Student: A tryptophan sits beside a leucine in a loop of this target, a bacterial DUF2203 family protein, with helices completing the site. The binder is a minibinder of 63 residues.

Target sequence: MAEYKTKRIFTYEEALEALPQVQKITTEAIQEISVLAAQIFALRDEDQKKRYEKQQAVIVNNWVQTLEQMGCEVKGLWLVDFDNGEGYYCWQYPESNLEYFHGYTEGFAGRSKLF

Starting binder: QSRREKLMLILGKIAAIRIYIIKHGVDIEELLEENGFDPYDWFNEKNAEKVLEVFEKVAEELQ

Predicted complex (target, then binder):
């Protein structure tokens, strides 16, 4: 059985302090992907298409690596979880605040507003 | 390493198609749920290829 990655445990305040950087790197990744996506959809050259797709892969990888280095977990685009020891504070682009929580075993339907 | 590279290629394609289909009014959360995925937990090797196939099909239908 594969072990879980070691994760940072966040208090709500710690997650809030991290949020602006999470938002920034996510917005930047989305903007970079958007530029490349527009070029790929216009292409007929398969080799050039593959080169742009490789660039998109680098952008996503950098996004994932940066979030993981901050102690976050990513399970979907553009979703970021902050493990608090009981579940996750969760954020999804373009939400402006950190307002949601779900337990370790609850899916999206179990997501509730913190307030 | 090569597994991570393959996964990142798939996720990069998904990220690009996602931008396109959202602009055409597709609800990503609903699309993922309708196709049997957890919208909040699909970012892995098991699901990523299947999600890409779903997104590609939707994008082709919109063109």
């Amino acid at each position: 059985m594969a072990e879980y990655k070691t994760k940072r445990i966040f208090t709500y305040e710690e997650a809030l302090e991290a949020l602006p950087q999470v938002q920034k790197i996510t917005t930047e990744a989305i903007q970079e992907i958007s530029v490349l996506a527009a070029q790929i959809f216009a292409l007929r050259d398969e080799d050039q298409k593959k080169r742009y797709e490789k660039q998109q892969a680098v952008i996503v990888n950098n996004w994932v690596q940066t979030l993981e280095q901050m102690g976050c977990e990513v399970k979907g685009l553009w979703l970021v979880d902050f493990d608090n020891g009981e579940g996750y504070y969760c954020w999804q682009y373009p939400e402006s605040n950190l307002e949601y929580f779900h337990g370790y075993t609850e899916g999206f339907a179990g997501r509730s507003k913190l307030f | 390493q090569s597994r991570r590279e393959k996964l990142m290629l798939i996720l990069g394609k998904i990220a690009a198609i996602r931008i396109y289909i959202i602009k055409h009014g597709v609800d990503i959360e609903e699309l993922l749920e309708e196709n049997g995925f957890d919208p909040y937990d699909w970012f892995n090797e098991k699901n990523a290829e299947k999600v890409l196939e779903v997104f590609e099909k939707v994008a082709e239908e919109l063109q």

How do they meet?

Tutor: Every structure and binding outcome here is computed, not measured. The binder's first helix lies against the target's helices, while a binder loop pairs with the backbone of target Lys75. Each variant is compared with the baseline, the best design so far.

Student: What does R18L do in the first helix?

Tutor: Predicted affinity decreases sharply. Leucine touches target Leu77 as arginine did, but contacts with target Ala57, Val60 and Asn61 disappear farther along the helix. Arginine may help position that whole stretch.

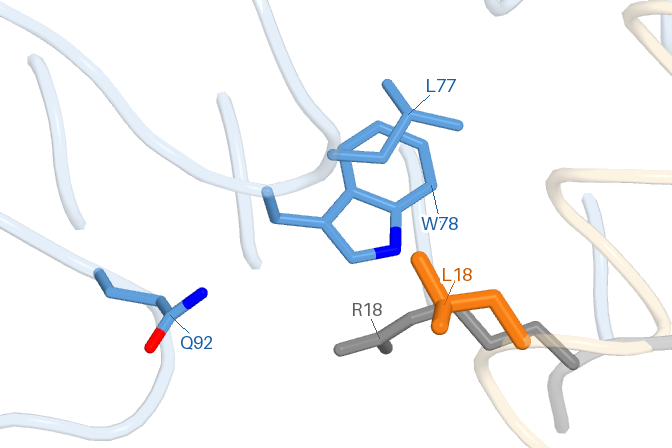
R18L near target Leu77, Trp78 and Gln92, with the old side chain gray, the new one orange and target residues blue. These views use one predicted model apiece and draw its polar contacts as dashes; a bond that most other predictions lack is treated as absent in the text.

Student: And D41N, in the binder's loop?

Tutor: The variant is about level by the score, so the baseline stays. Both side chains rest against target Lys75, suggesting that the negative charge is dispensable.

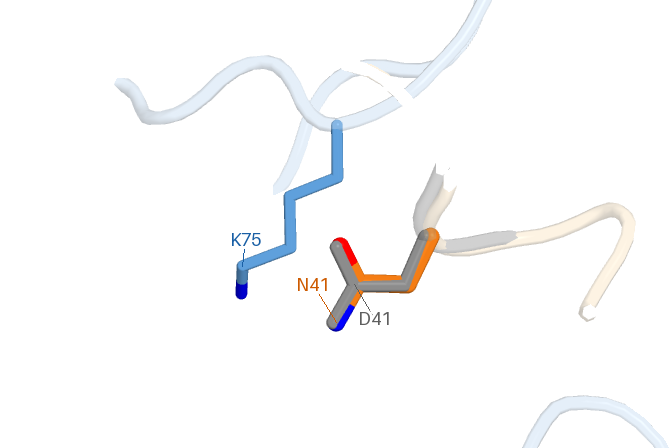
D41N beside target Lys75.

Student: What about I14D, in the first helix?

Tutor: It is a much poorer predicted binder. Isoleucine only grazes target Leu77, whereas aspartate presses against it, and the binder's loop loses its backbone hydrogen bonds to target Lys75. A charge beside that nonpolar side chain is probably costly.

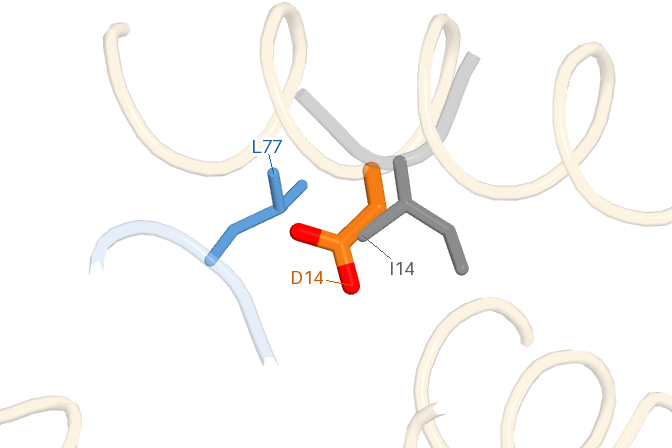
I14D beside target Leu77.

Student: How does L9K+P39I fare?

Tutor: It is inferior by the score. Binder Lys9 largely gives up leucine's contact with target Ala57, while Ile39 in the binder's loop reaches target Phe108. Binder Phe43 also loses its backbone bond. Either replacement could be responsible.

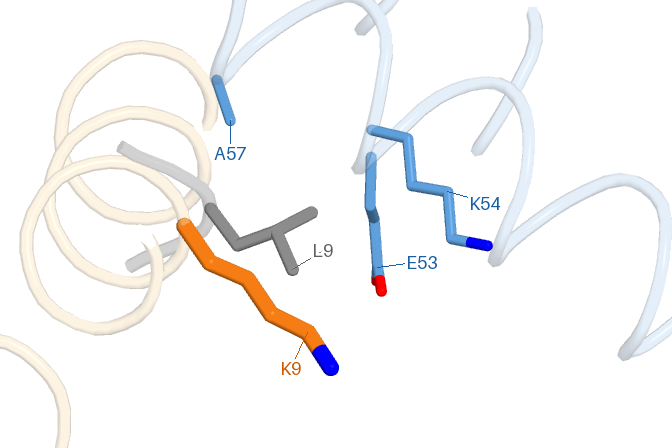
L9K near target Glu53, Lys54 and Ala57.

Student: And L11I+E33Q, in the first and second helices?

Tutor: Predicted affinity is essentially unchanged. Binder Ile11 sits more closely against target Val60 and Leu77, and position 33 stays peripheral. The salt bridge from binder Lys13 to target Glu53 is lost. Neither replacement is kept.

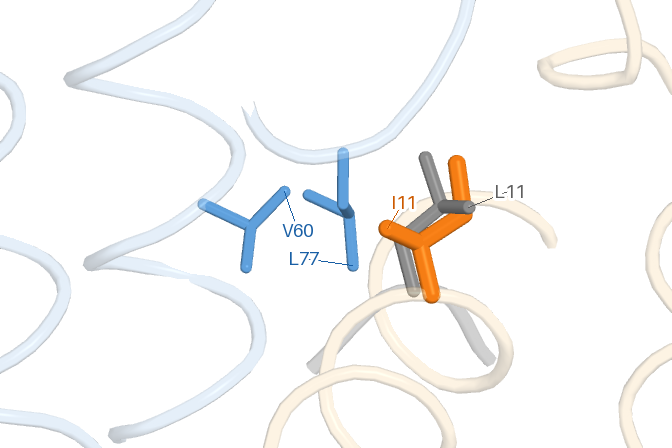
L11I beside target Val60 and Leu77.

Student: What happens with G12Y?

Tutor: The variant is far less likely to bind, by the model, and has no reliable placement. This helical glycine lies close to target Gln56, Ala57 and Val60, where there is probably no room for an aromatic ring.

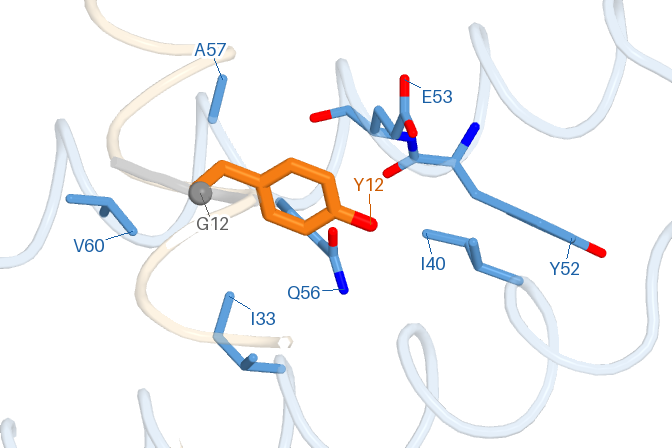
G12Y laid onto the earlier design's pose, amid target residues including Gln56, Ala57 and Val60.

Student: What about R4A+I14L?

Tutor: It is far inferior by the score. Alanine cannot make the hydrogen bond from binder Arg4 to target Asn61, and leucine alters the shape near target Leu77. No dependable bound arrangement emerges, and the two effects cannot be separated.

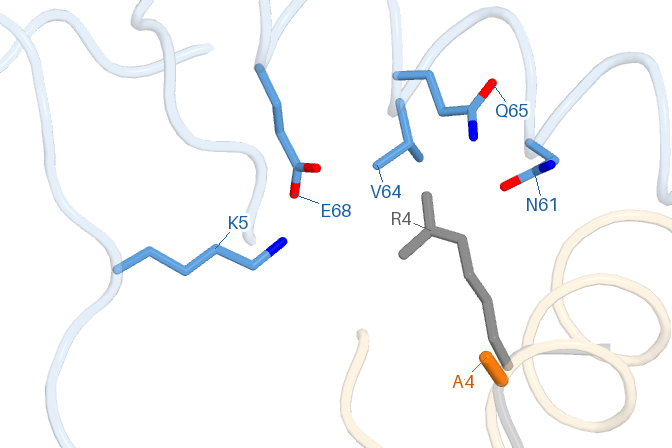
R4A laid onto the earlier design's pose, near target Asn61, Val64 and Gln65.

Student: How does L9W compare?

Tutor: Predicted affinity decreases. Leucine's contact with target Ala57 gives way to contacts with target Lys50, Glu53 and Lys54, and binder Lys13 loses its salt bridge. The bulky ring may fit this charged edge less well.

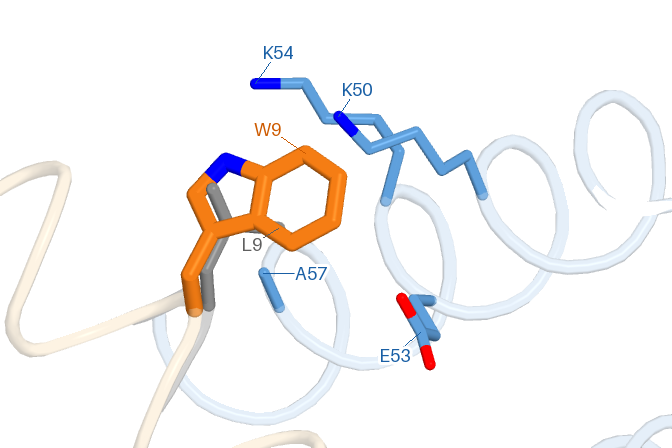
L9W near target Lys50, Glu53, Lys54 and Ala57.

Student: And R18D+D41E?

Tutor: This is a far poorer predicted binder. The new side chains make only glancing contact with target Leu77 and Lys75, respectively, and the loop's backbone pairing is lost. That fits a need for binder Arg18, though D41E may contribute.

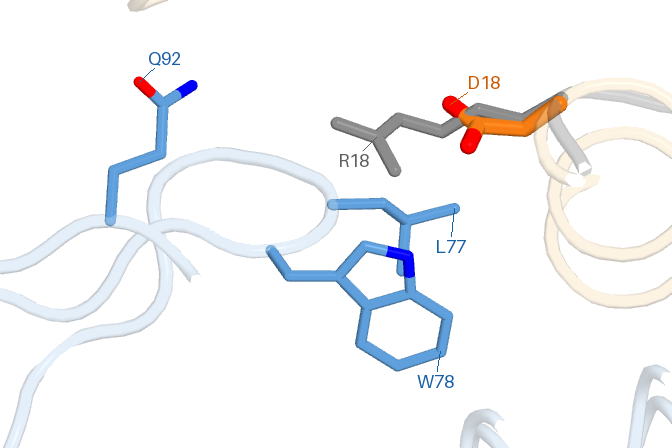
R18D near target Leu77, Trp78 and Gln92.

Student: What does R4F do?

Tutor: The variant is less likely to bind, by the model. Phenylalanine lies against target Asn61 but cannot reproduce arginine's hydrogen bond, so a polar partner seems preferable for that amide.

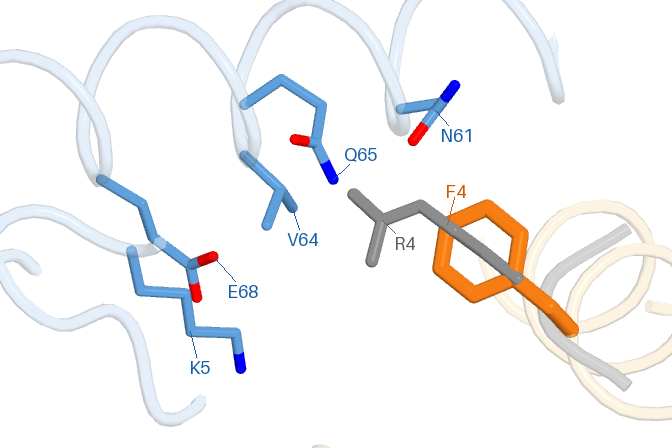
R4F near target Asn61, Val64 and Gln65.

Student: What about A16G, in the first helix?

Tutor: It is a better predicted binder and becomes the baseline. Like alanine, glycine only brushes target Ile33, Ala37 and Gln56, but it also approaches target Phe41. Binder Ala59 now meets that ring, while binder Met8 leaves target Ala57. Removing the methyl group may let the binder settle closer.

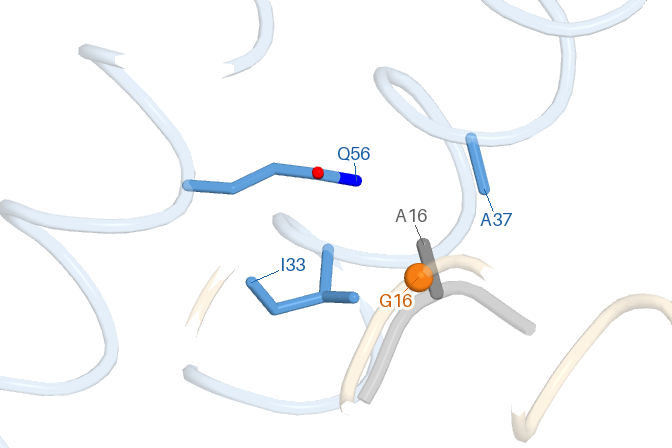
A16G near target Ile33, Ala37 and Gln56.

Student: How does D41N+F43M fare?

Tutor: Predicted affinity increases, and both replacements join the baseline. Binder Asn41 still touches target Lys75. Methionine keeps the backbone bond and the contacts with target Trp63, Lys75, Gly76 and Leu77, but drops those with Val64 and Val74. Since D41N alone is neutral in the starting design, methionine is the likelier cause. Its flexibility may help, though the contacts do not explain the gain.

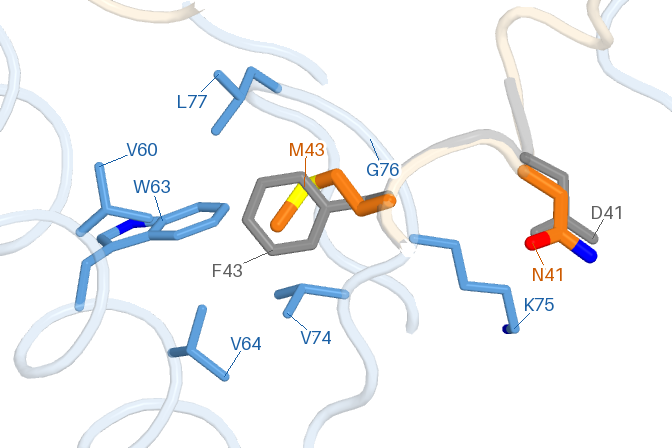
D41N+F43M with target residues including Trp63, Lys75 and Leu77.

Student: And P39D+M43L, in the same loop?

Tutor: The pair is inferior by the score. Binder Asp39 reaches target Gly107, but binder Leu43 loses methionine's close packing and its backbone bond. A branched side chain may fit poorly here, although this pair cannot establish that.

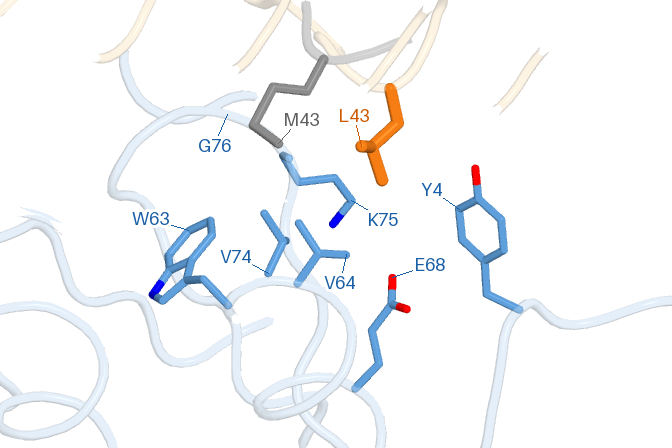
M43L near target Trp63, Val74 and Lys75.

Student: What about P39D+K50R?

Tutor: It is about as likely to bind, by the model, and is not kept. Binder Asp39 gains a hydrogen bond to the backbone of target Phe108, while binder Tyr40 loses contact with target Leu79 and Phe108. Position 50, in the binder's third helix, has no lasting contact either way. This points toward M43L as the previous variant's problem.

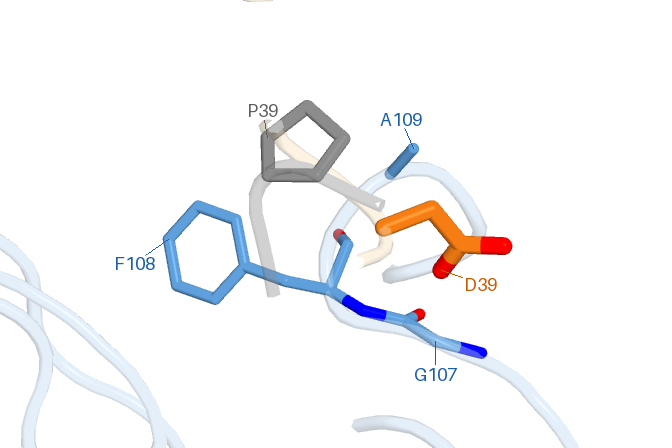
P39D near target Gly107, Phe108 and Ala109.

Student: What happens with Y20E, in the first helix?

Tutor: Predicted affinity holds roughly steady, and the baseline stays. Glutamate lies against target Phe41 as tyrosine does, so an aromatic partner appears unnecessary.

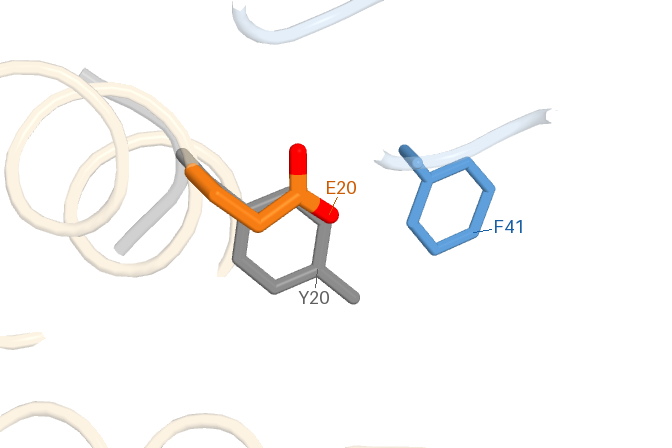
Y20E beside target Phe41.

Student: And M8L+A15L?

Tutor: Predicted affinity decreases greatly, with no trustworthy placement of the binder. In the baseline, binder Met8 meets target Val60 and Asn61, and binder Ala15 nestles against target Ile33 and Trp78, the loop tryptophan. Leucine may overfill alanine's space, but neither replacement is isolated.

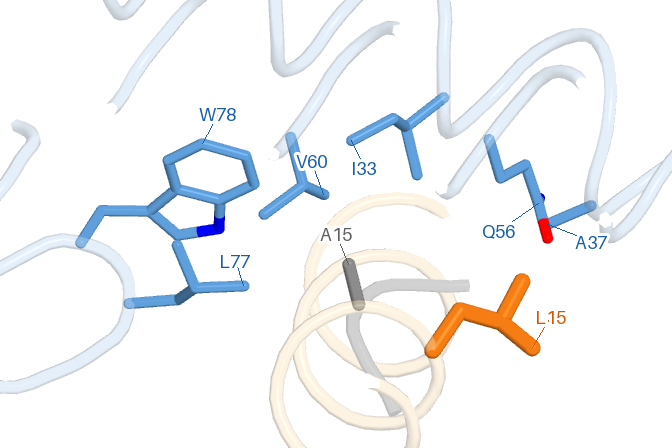
A15L amid target residues including Ile33, Leu77 and Trp78.

Student: How does M8L+I19L compare?

Tutor: It is much less likely to bind, by the model. Binder Leu8 keeps target Asn61 but loses Val60, while binder Leu19 retains isoleucine's contacts with target Ile33 and Ser34. Binder Ala15 parts from target Trp78. M8L is shared with the previous variant, making it a suspect without proving it responsible.

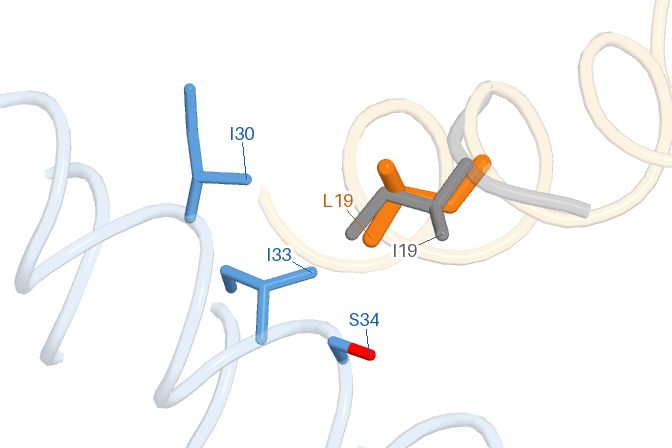
I19L near target Ile30, Ile33 and Ser34.

Student: Which design comes out best overall?

Tutor: The one carrying A16G+D41N+F43M. It is a better predicted binder than the start, with a confidently modelled interface.

Final binder: QSRREKLMLILGKIAGIRIYIIKHGVDIEELLEENGFDPYNWMNEKNAEKVLEVFEKVAEELQ

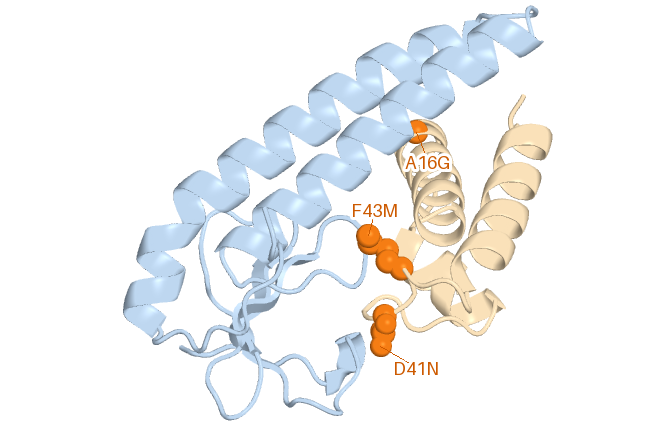
The final complex, with the target pale blue, the binder pale orange and the replacements A16G+D41N+F43M as orange spheres.

Student: So what does this target want from a binder?

Tutor: Along the binder's first helix, the predictions favor small residues where it approaches the target: Gly12, Gly16 and probably Ala15. Around them they favor a hydrogen-bonding Arg4 for target Asn61, and Arg18, which in the final design both touches target Leu77 and bonds to its backbone. Binder Met8, Leu9 and Ile19 supply nonpolar packing, though the evidence for positions 8 and 19 comes from paired replacements.

In the binder's loop, they favor keeping Trp42 and Met43 paired with the backbone of target Lys75, with the flexible, nonpolar methionine reaching target Trp63. Binder position 41 accepts aspartate or asparagine, and position 20 tyrosine or glutamate. The predictions argue against bulk at binder positions 9 and 12, a negative charge at 14, replacing either interface arginine, and changes that loosen the loop's backbone pairing.